The binder in this post covers a stretch of beta sheet on a class I SAM-dependent methyltransferase from Streptomyces. Tyrosines, valines and leucines make much of that surface greasy, with charged side chains along one edge. The binder is a 66-residue miniprotein with two helices and two strands. Every structure and every change in binding described here is computed, not measured.

Target sequence: MPGLRLFHADAVDHLGREEPYDVIYSVSAVHFFDPNRLFPALADRLVPGGRLYFTVLHTNSEGRAPSSTPTPRPELLHLAGGGTLTLHMWVLTPDLWESLLDQHGLEVRDVTALDAPQETNRASYRLFEARRPHN

Starting binder: MSDEELSKEIKKIVIETLKKIIKLIEEGKEVDEKEISEESSKKLRDIGIEVSVFFTLIFLANLRKN

Backbone model:
């Protein structure tokens, strides 16, 4: 996925330089960032009571279970034309995502399972809704 | 729109965007991040959210004042 090529350091730096927002919303991107760097930057860019919505990978195409350790791991991506690409991702259990969010002052309000299992693609996702608490 | 209704509409747009990305991957097509982000931004604007900036499918936005 060329459009998901990461600017991990750039994205975190960019967030730290902007005024706060009511809503931050992200699709299929959060799992490419170190949550101990991303989440404090996101929390800083939300107004008190601001909302955060994001999806993360939960199982890969082959059904590999998420990790309970907050470290990235290689995930294979099958490309059109039969090639493969290895991307390093944080594929973490929902409990670990919630703990990391809580550690950075983001209160989880809901976690939604988004499963589209098929024999050829057993990937699944989780949609998190979180809030920065009101002052 | 109530807080709960707004949250539901935002989640709907997130899920629609994710499903489009998954379908493109399953069909072996490129994921045009810019095009998908523009579509999602339009849907957000339709429900009263002004999108100021996006990058790598991360959207920074404010609620539109009536």
């Amino acid at each position: 996925m060329p459009g998901l090529r990461l600017f991990h350091a750039d994205a975190v730096d960019h967030l730290g330089r902007e005024e706060p927002y009511d809503v931050i919303y992200s699709v299929s991107a959060v799992h490419f960032f170190d949550p101990n760097r991303l989440f404090p930057a996101l929390a800083d860019r939300l107004v008190p009571g601001g909302r955060l919505y994001f999806t993360v990978l939960h199982t890969n195409s082959e059904g590999r279970a998420p990790s309970s350790t907050p470290t990235p791991r290689p995930e294979l991506l099958h490309l059109a034309g039969g090639g493969t690409l290895t991307l390093h991702m944080w594929v973490l259990t929902p409990d670990l995502w919630e703990s990391l969010l809580d550690q950075h002052g983001l209160e989880v309000r809901d976690v939604t399972a988004l499963d589209a299992p098929q024999e050829t693609n057993r990937a699944s996702y989780r949609l998190f809704e979180a809030r920065r608490p009101h002052n | 729109m109530s807080d709960e209704e707004l949250s539901k509409e935002i989640k709907k747009i997130v899920i629609e965007t994710l499903k489009k990305i998954i379908k493109l991957i399953e069909e072996g097509k490129e994921v045009d991040e810019k095009e998908i982000s523009e579509e999602s931004s339009k849907k957000l604007r339709d429900i009263g959210i002004e999108v100021s900036v996006f990058f790598t499918l991360i959207f920074l936005a404010n609620l539109r004042k009536n």

At the start, the binder's first helix makes most of the contacts, running from the target's R51 and R131 across Y53, L127 and V27 to Y125. Each mutant is built on the best design so far, the working design, and compared with it. Edits always name binder residues.

Rate K11->Q, E33->D and F59->A together: do they help, hurt or do nothing?

Prediction: They hurt. In the first helix, K11 forms salt bridges with the target's D110 and E129, while neutral glutamine manages only a hydrogen bond to E129. D33 adds little, and A59 gains packing and a backbone hydrogen bond with the target's Y25. The lost charge is a likely cause, though the edits are not tested separately.

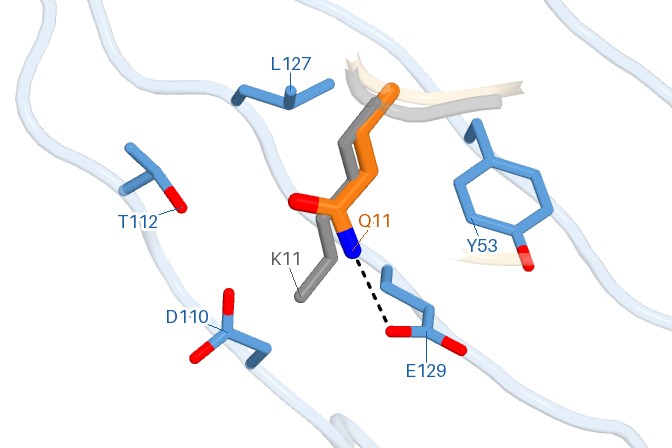
K11->Q near the target's Y53, D110, L127 and E129, with the old side chain gray, the new one orange and target residues blue. The close-ups each come from a single predicted structure, whose polar contacts are dashed; the text goes by what most predictions agree on, which may be fewer bonds.

Is the mutant with I10->W and L57->F predicted to be the better binder?

Prediction: No, it is far worse. Beforehand, I10 rests against the target's Y53, and L57, in a loop, grazes the target's V27 and A29. The mutant cannot be placed on the target reliably, so crowding by the larger rings is only a guess.

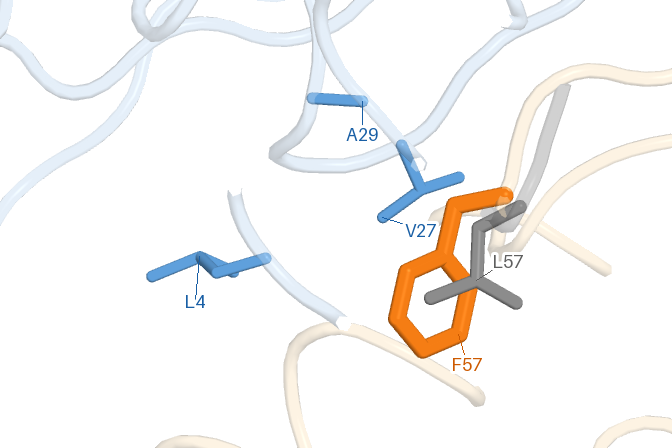
L57->F beside the target's L4, V27 and A29.

Do V14->R, L18->Y and F59->S improve binding to the target?

Prediction: No, they are a large regression. V14 lies on the target's Y25 and L127, L18 sits among its V27, T55 and Y125, and F59 has no lasting contact. No trustworthy pose emerges, but a long charged side chain and a bulky ring plausibly fit this greasy patch poorly.

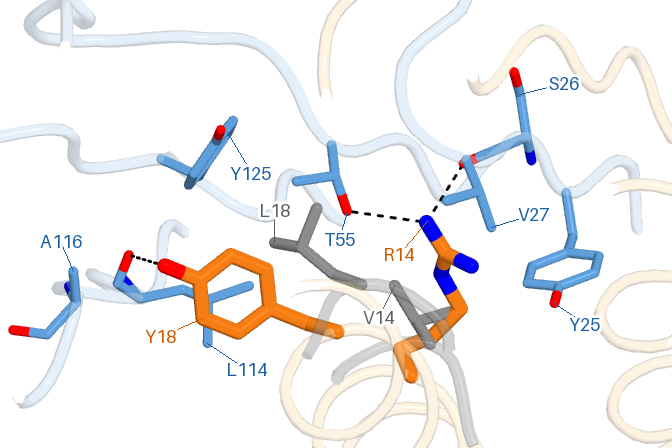
V14->R and L18->Y among the target's Y25, V27, T55 and Y125.

If you tried F55->L and T56->L, what would you anticipate?

Prediction: A decline. The original residues, at the end of the first strand and in the loop after it, hardly engage the target. Now L55 meets the target's V27 and L56 its F33, so the contacts do not explain the loss.

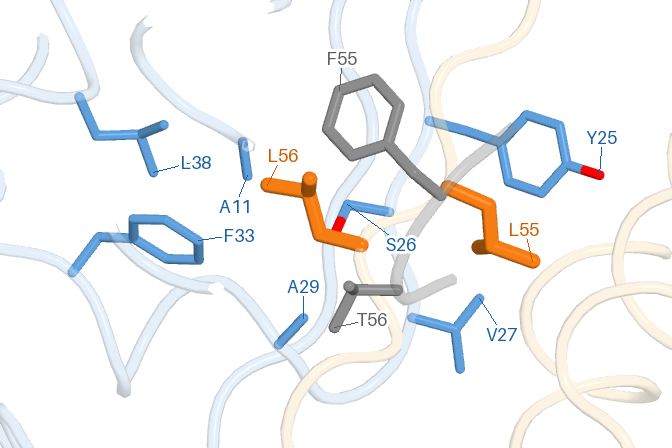
F55->L and T56->L near the target's V27, A29 and F33.

Does combining I21->V with A61->I damage the interface?

Prediction: Yes, binding likely suffers. Shortening I21 costs the first helix a contact with the target's V27. In the second strand, previously idle position 61 now bonds to the backbone of the target's D22 and V23 and leans on V23 and Y25. But the binder shifts, and its D3 loses a salt bridge to the target's R131.

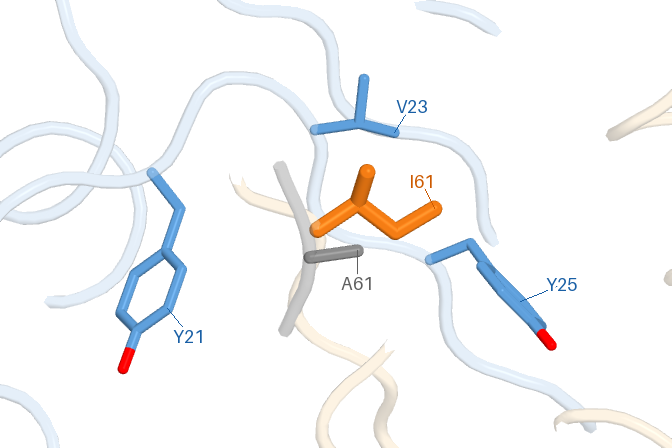
A61->I beside the target's Y21, V23 and Y25.

Rate G28->T with L60->Q: helpful, harmful or neutral?

Prediction: Harmful. Both positions gain contacts, T28 with the target's L79 and A80, and Q60 with its L4. However, the binder moves, pulling its S40 and L44 off the target's Y25 and parting its D3 from the target's R131. Those losses may outweigh the gains.

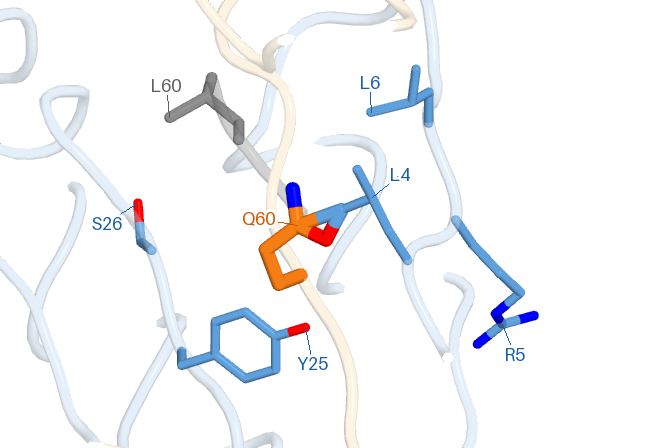
L60->Q near the target's L4, R5 and L6, with the old binder laid onto the new pose.

Would L18->T, G28->K and E33->G make a better binder?

Prediction: No, a much worse one, with no dependable pose. G28 and E33 contribute little direct contact, so suspicion falls on replacing L18 with a small polar residue against the target's V27, T55 and Y125. The glycine swaps could also disturb the binder's fold.

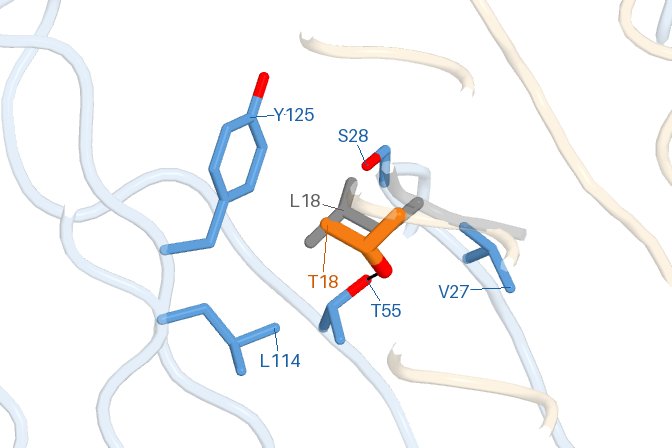
L18->T among the target's V27, T55 and Y125.

Is the mutant carrying I10->L, L57->I and N62->L an improvement?

Prediction: No, a regression. L10 still rests on the target's Y53, while I57 and L62 only brush the surface. The binder shifts and its S7 loses a hydrogen bond to that same tyrosine, which suggests that even conservative swaps can unsettle the helix.

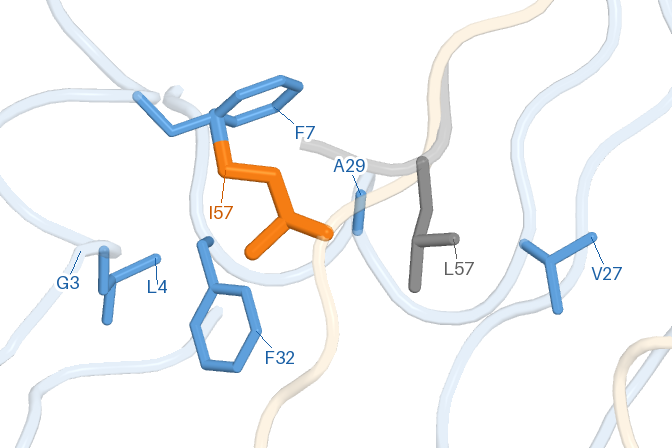
L57->I near the target's F7, V27 and A29.

What would you expect from S37->A, L44->M and S52->D?

Prediction: A large improvement. In the second helix, position 37 stays clear of the target, and M44 covers the target's Y25 as leucine did. In the first strand, D52 keeps serine's packing on the target's Y21 and adds a hydrogen bond to it.

The pose shifts too. The binder's F55 now nestles among the target's F7, A11, H14 and L15, and its second strand pairs with the target's backbone. Aspartate may anchor this arrangement, and alanine may steady the helix, but no edit can be credited alone. All three carry forward as the new working design.

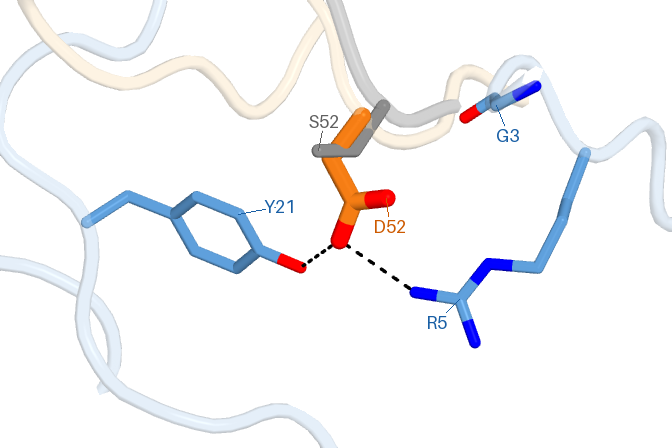
S52->D beside the target's R5 and Y21.

Do S40->V and A61->L harm the interface?

Prediction: Yes, binding likely suffers badly. Valine touches the target's Y25 but cannot make serine's hydrogen bond to it. A61 pairs with the backbone of the target's D22 and V23, whereas L61 loses contact altogether, perhaps for lack of room. The binder moves, and its D52 no longer hydrogen-bonds to the target's Y21.

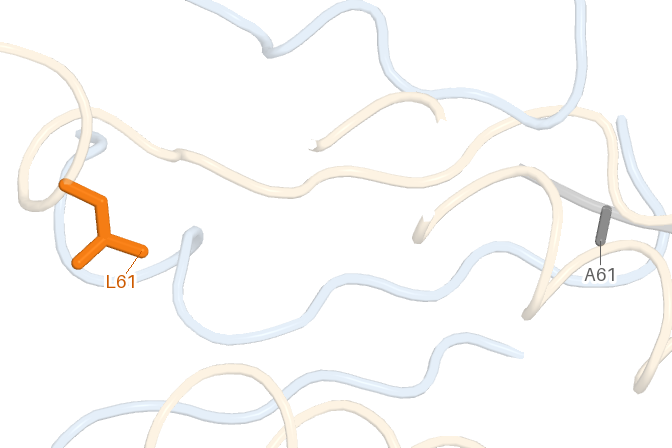
A61->L with the old binder laid onto the new pose and no target residue close enough to draw.

Rate I22->V plus F59->G: does the pair help, hurt or change nothing?

Prediction: It helps. V22 keeps isoleucine's contact with the target's Y125. G59 gives up phenylalanine's packing on the target's Y25 but retains the backbone hydrogen bond. The binder's F54 now reaches that tyrosine, possibly using the vacated space. The binder's I21 and T56 also pick up the target's S28 and A11, although its I58 leaves the target's F33. Both edits join the working design.

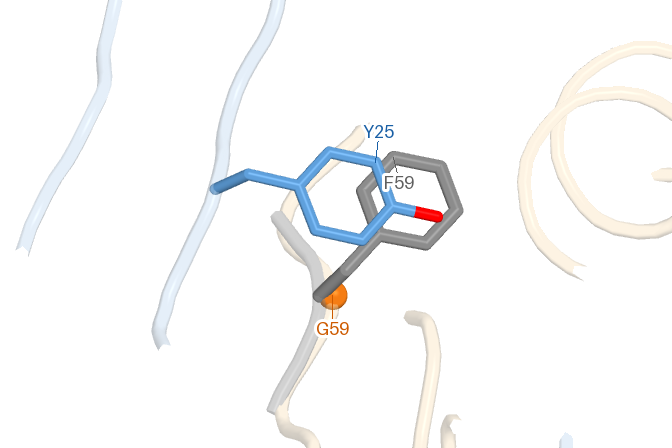
F59->G next to the target's Y25.

Is the S41->R, R45->I and F55->L mutant predicted to bind better?

Prediction: No, worse. Positions 41 and 45, in the second helix, are marginal before and after. L55, however, loses the hold that phenylalanine has on the target's F7, A11, H14 and L15, suggesting that this pocket favors a broad ring. The binder's I21 also slips off the target's V27 and S28.

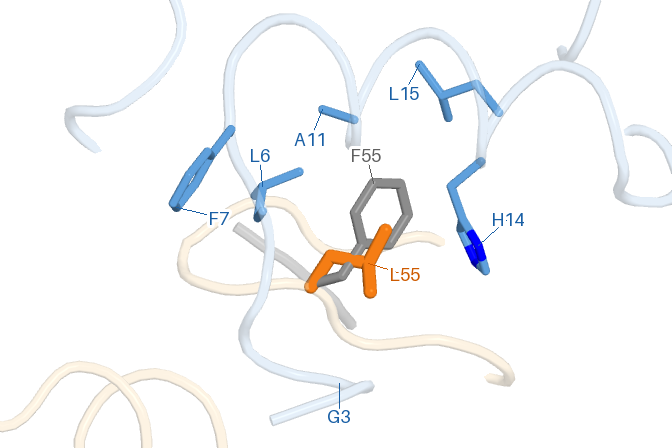
F55->L near the target's F7, A11, H14 and L15.

Do L18->K and L63->Y represent an improvement?

Prediction: No, a step back. Lysine's long stem still lies on the target's V27 and Y125, trades T55 for L114, and gains a hydrogen bond to S28. Y63 loses leucine's packing and backbone hydrogen bond at the target's D22, and the pose shifts. Either a charge in the greasy patch or a loosened strand end could be responsible.

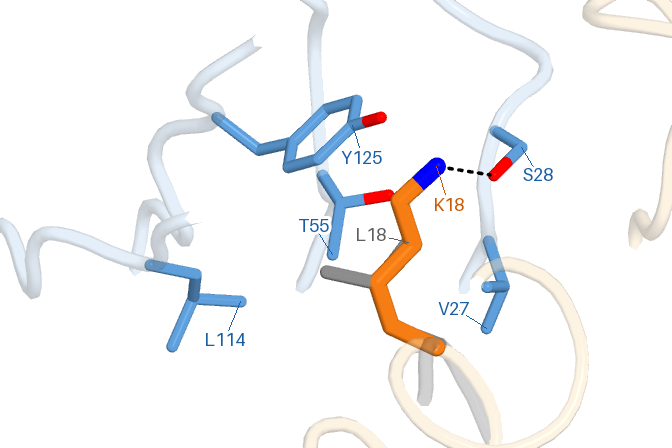
L18->K among the target's V27, S28, L114 and Y125.

If you paired L18->K with F55->Q, what outcome would you expect?

Prediction: A decline. K18 again bonds to the target's S28 and leaves T55. Polar Q55 abandons the pocket around the target's F7, and as the binder moves, its T56 comes away from the target's A11 and F33. Lysine is never tested alone, so the blame may be shared.

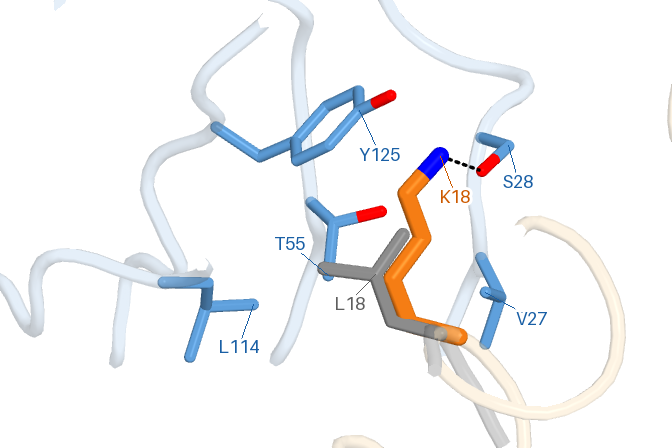
L18->K near the target's V27, S28, T55 and Y125.

Can you tell whether I10->M, V22->A and R45->H damage the interface?

Prediction: Yes, binding is expected to fall sharply. M10 keeps isoleucine's contacts with the target's V23 and Y53, and H45 loses only a glancing touch. A22 scarcely reaches the target's Y125, so alanine may be too short. Farther off, the binder's D52 loses its hydrogen bond to the target's Y21, and its L60 leaves the target's E18.

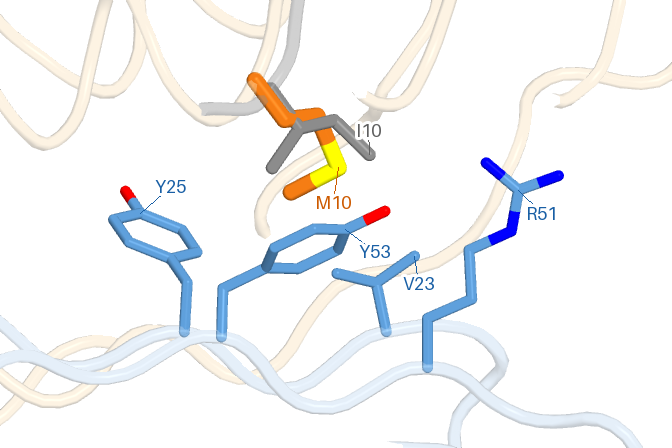
I10->M beside the target's V23 and Y53.

Rate E26->Q with L57->V: helpful, harmful or neutral?

Prediction: Harmful. E26, in the first helix, hydrogen-bonds to the target's Q118 and N121, while glutamine only grazes N121. V57 swaps leucine's backbone bonds with the target's S26 and V27 for packing on its L6, A29 and F32. The pose shifts, and the new greasy contacts apparently do not repay the lost hydrogen bonds.

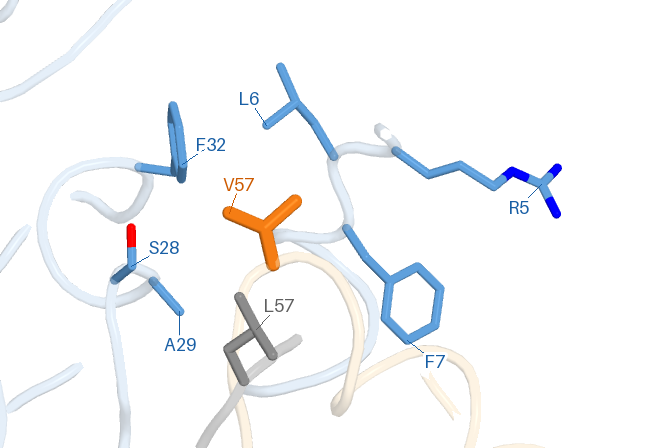
L57->V near the target's L6, A29 and F32, with the old binder laid onto the new pose.

The best design overall carries I22->V, S37->A, L44->M, S52->D and F59->G. It is predicted to bind far better than the start, and its interface is modelled with confidence.

Final binder: MSDEELSKEIKKIVIETLKKIVKLIEEGKEVDEKEIAEESSKKMRDIGIEVDVFFTLIGLANLRKN

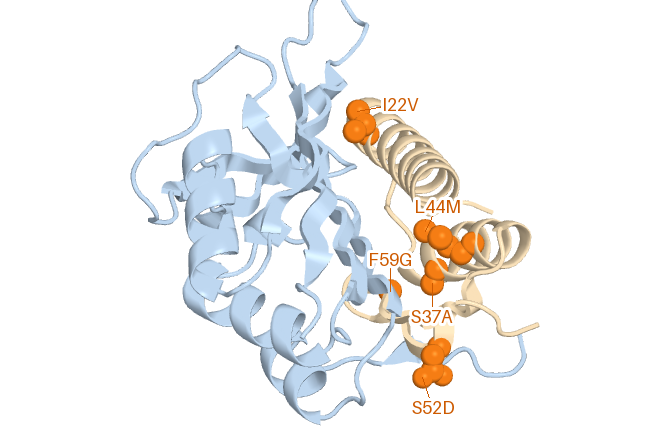
The whole final complex, with the target pale blue, the binder pale orange and side chains that differ from the start as orange spheres.

What does this target want? Since edits always come in groups, preferences at single positions are inferences. Along the binder's first helix, the predictions favor aliphatic side chains at I10, V14, I15, L18, I21 and V22, facing the target's Y53, L127, V27 and Y125. Complementary charges sit beside them, with D3 meeting the target's R51 and R131, and K11 its D110 and E129. The binder's S7 and E26 add hydrogen bonds, while its S40 and M44 hold the target's Y25.

In the strands, the predictions favor an acidic D52 by the target's R5 and Y21, and an aromatic F55 in the pocket by its F7. They also favor small residues at binder positions 59 and 61, where the backbone pairs with the target's D22, V23 and Y25. They disfavor bulky or polar replacements in the helix's greasy face, removing the charge at K11, and trading backbone hydrogen bonds for extra packing.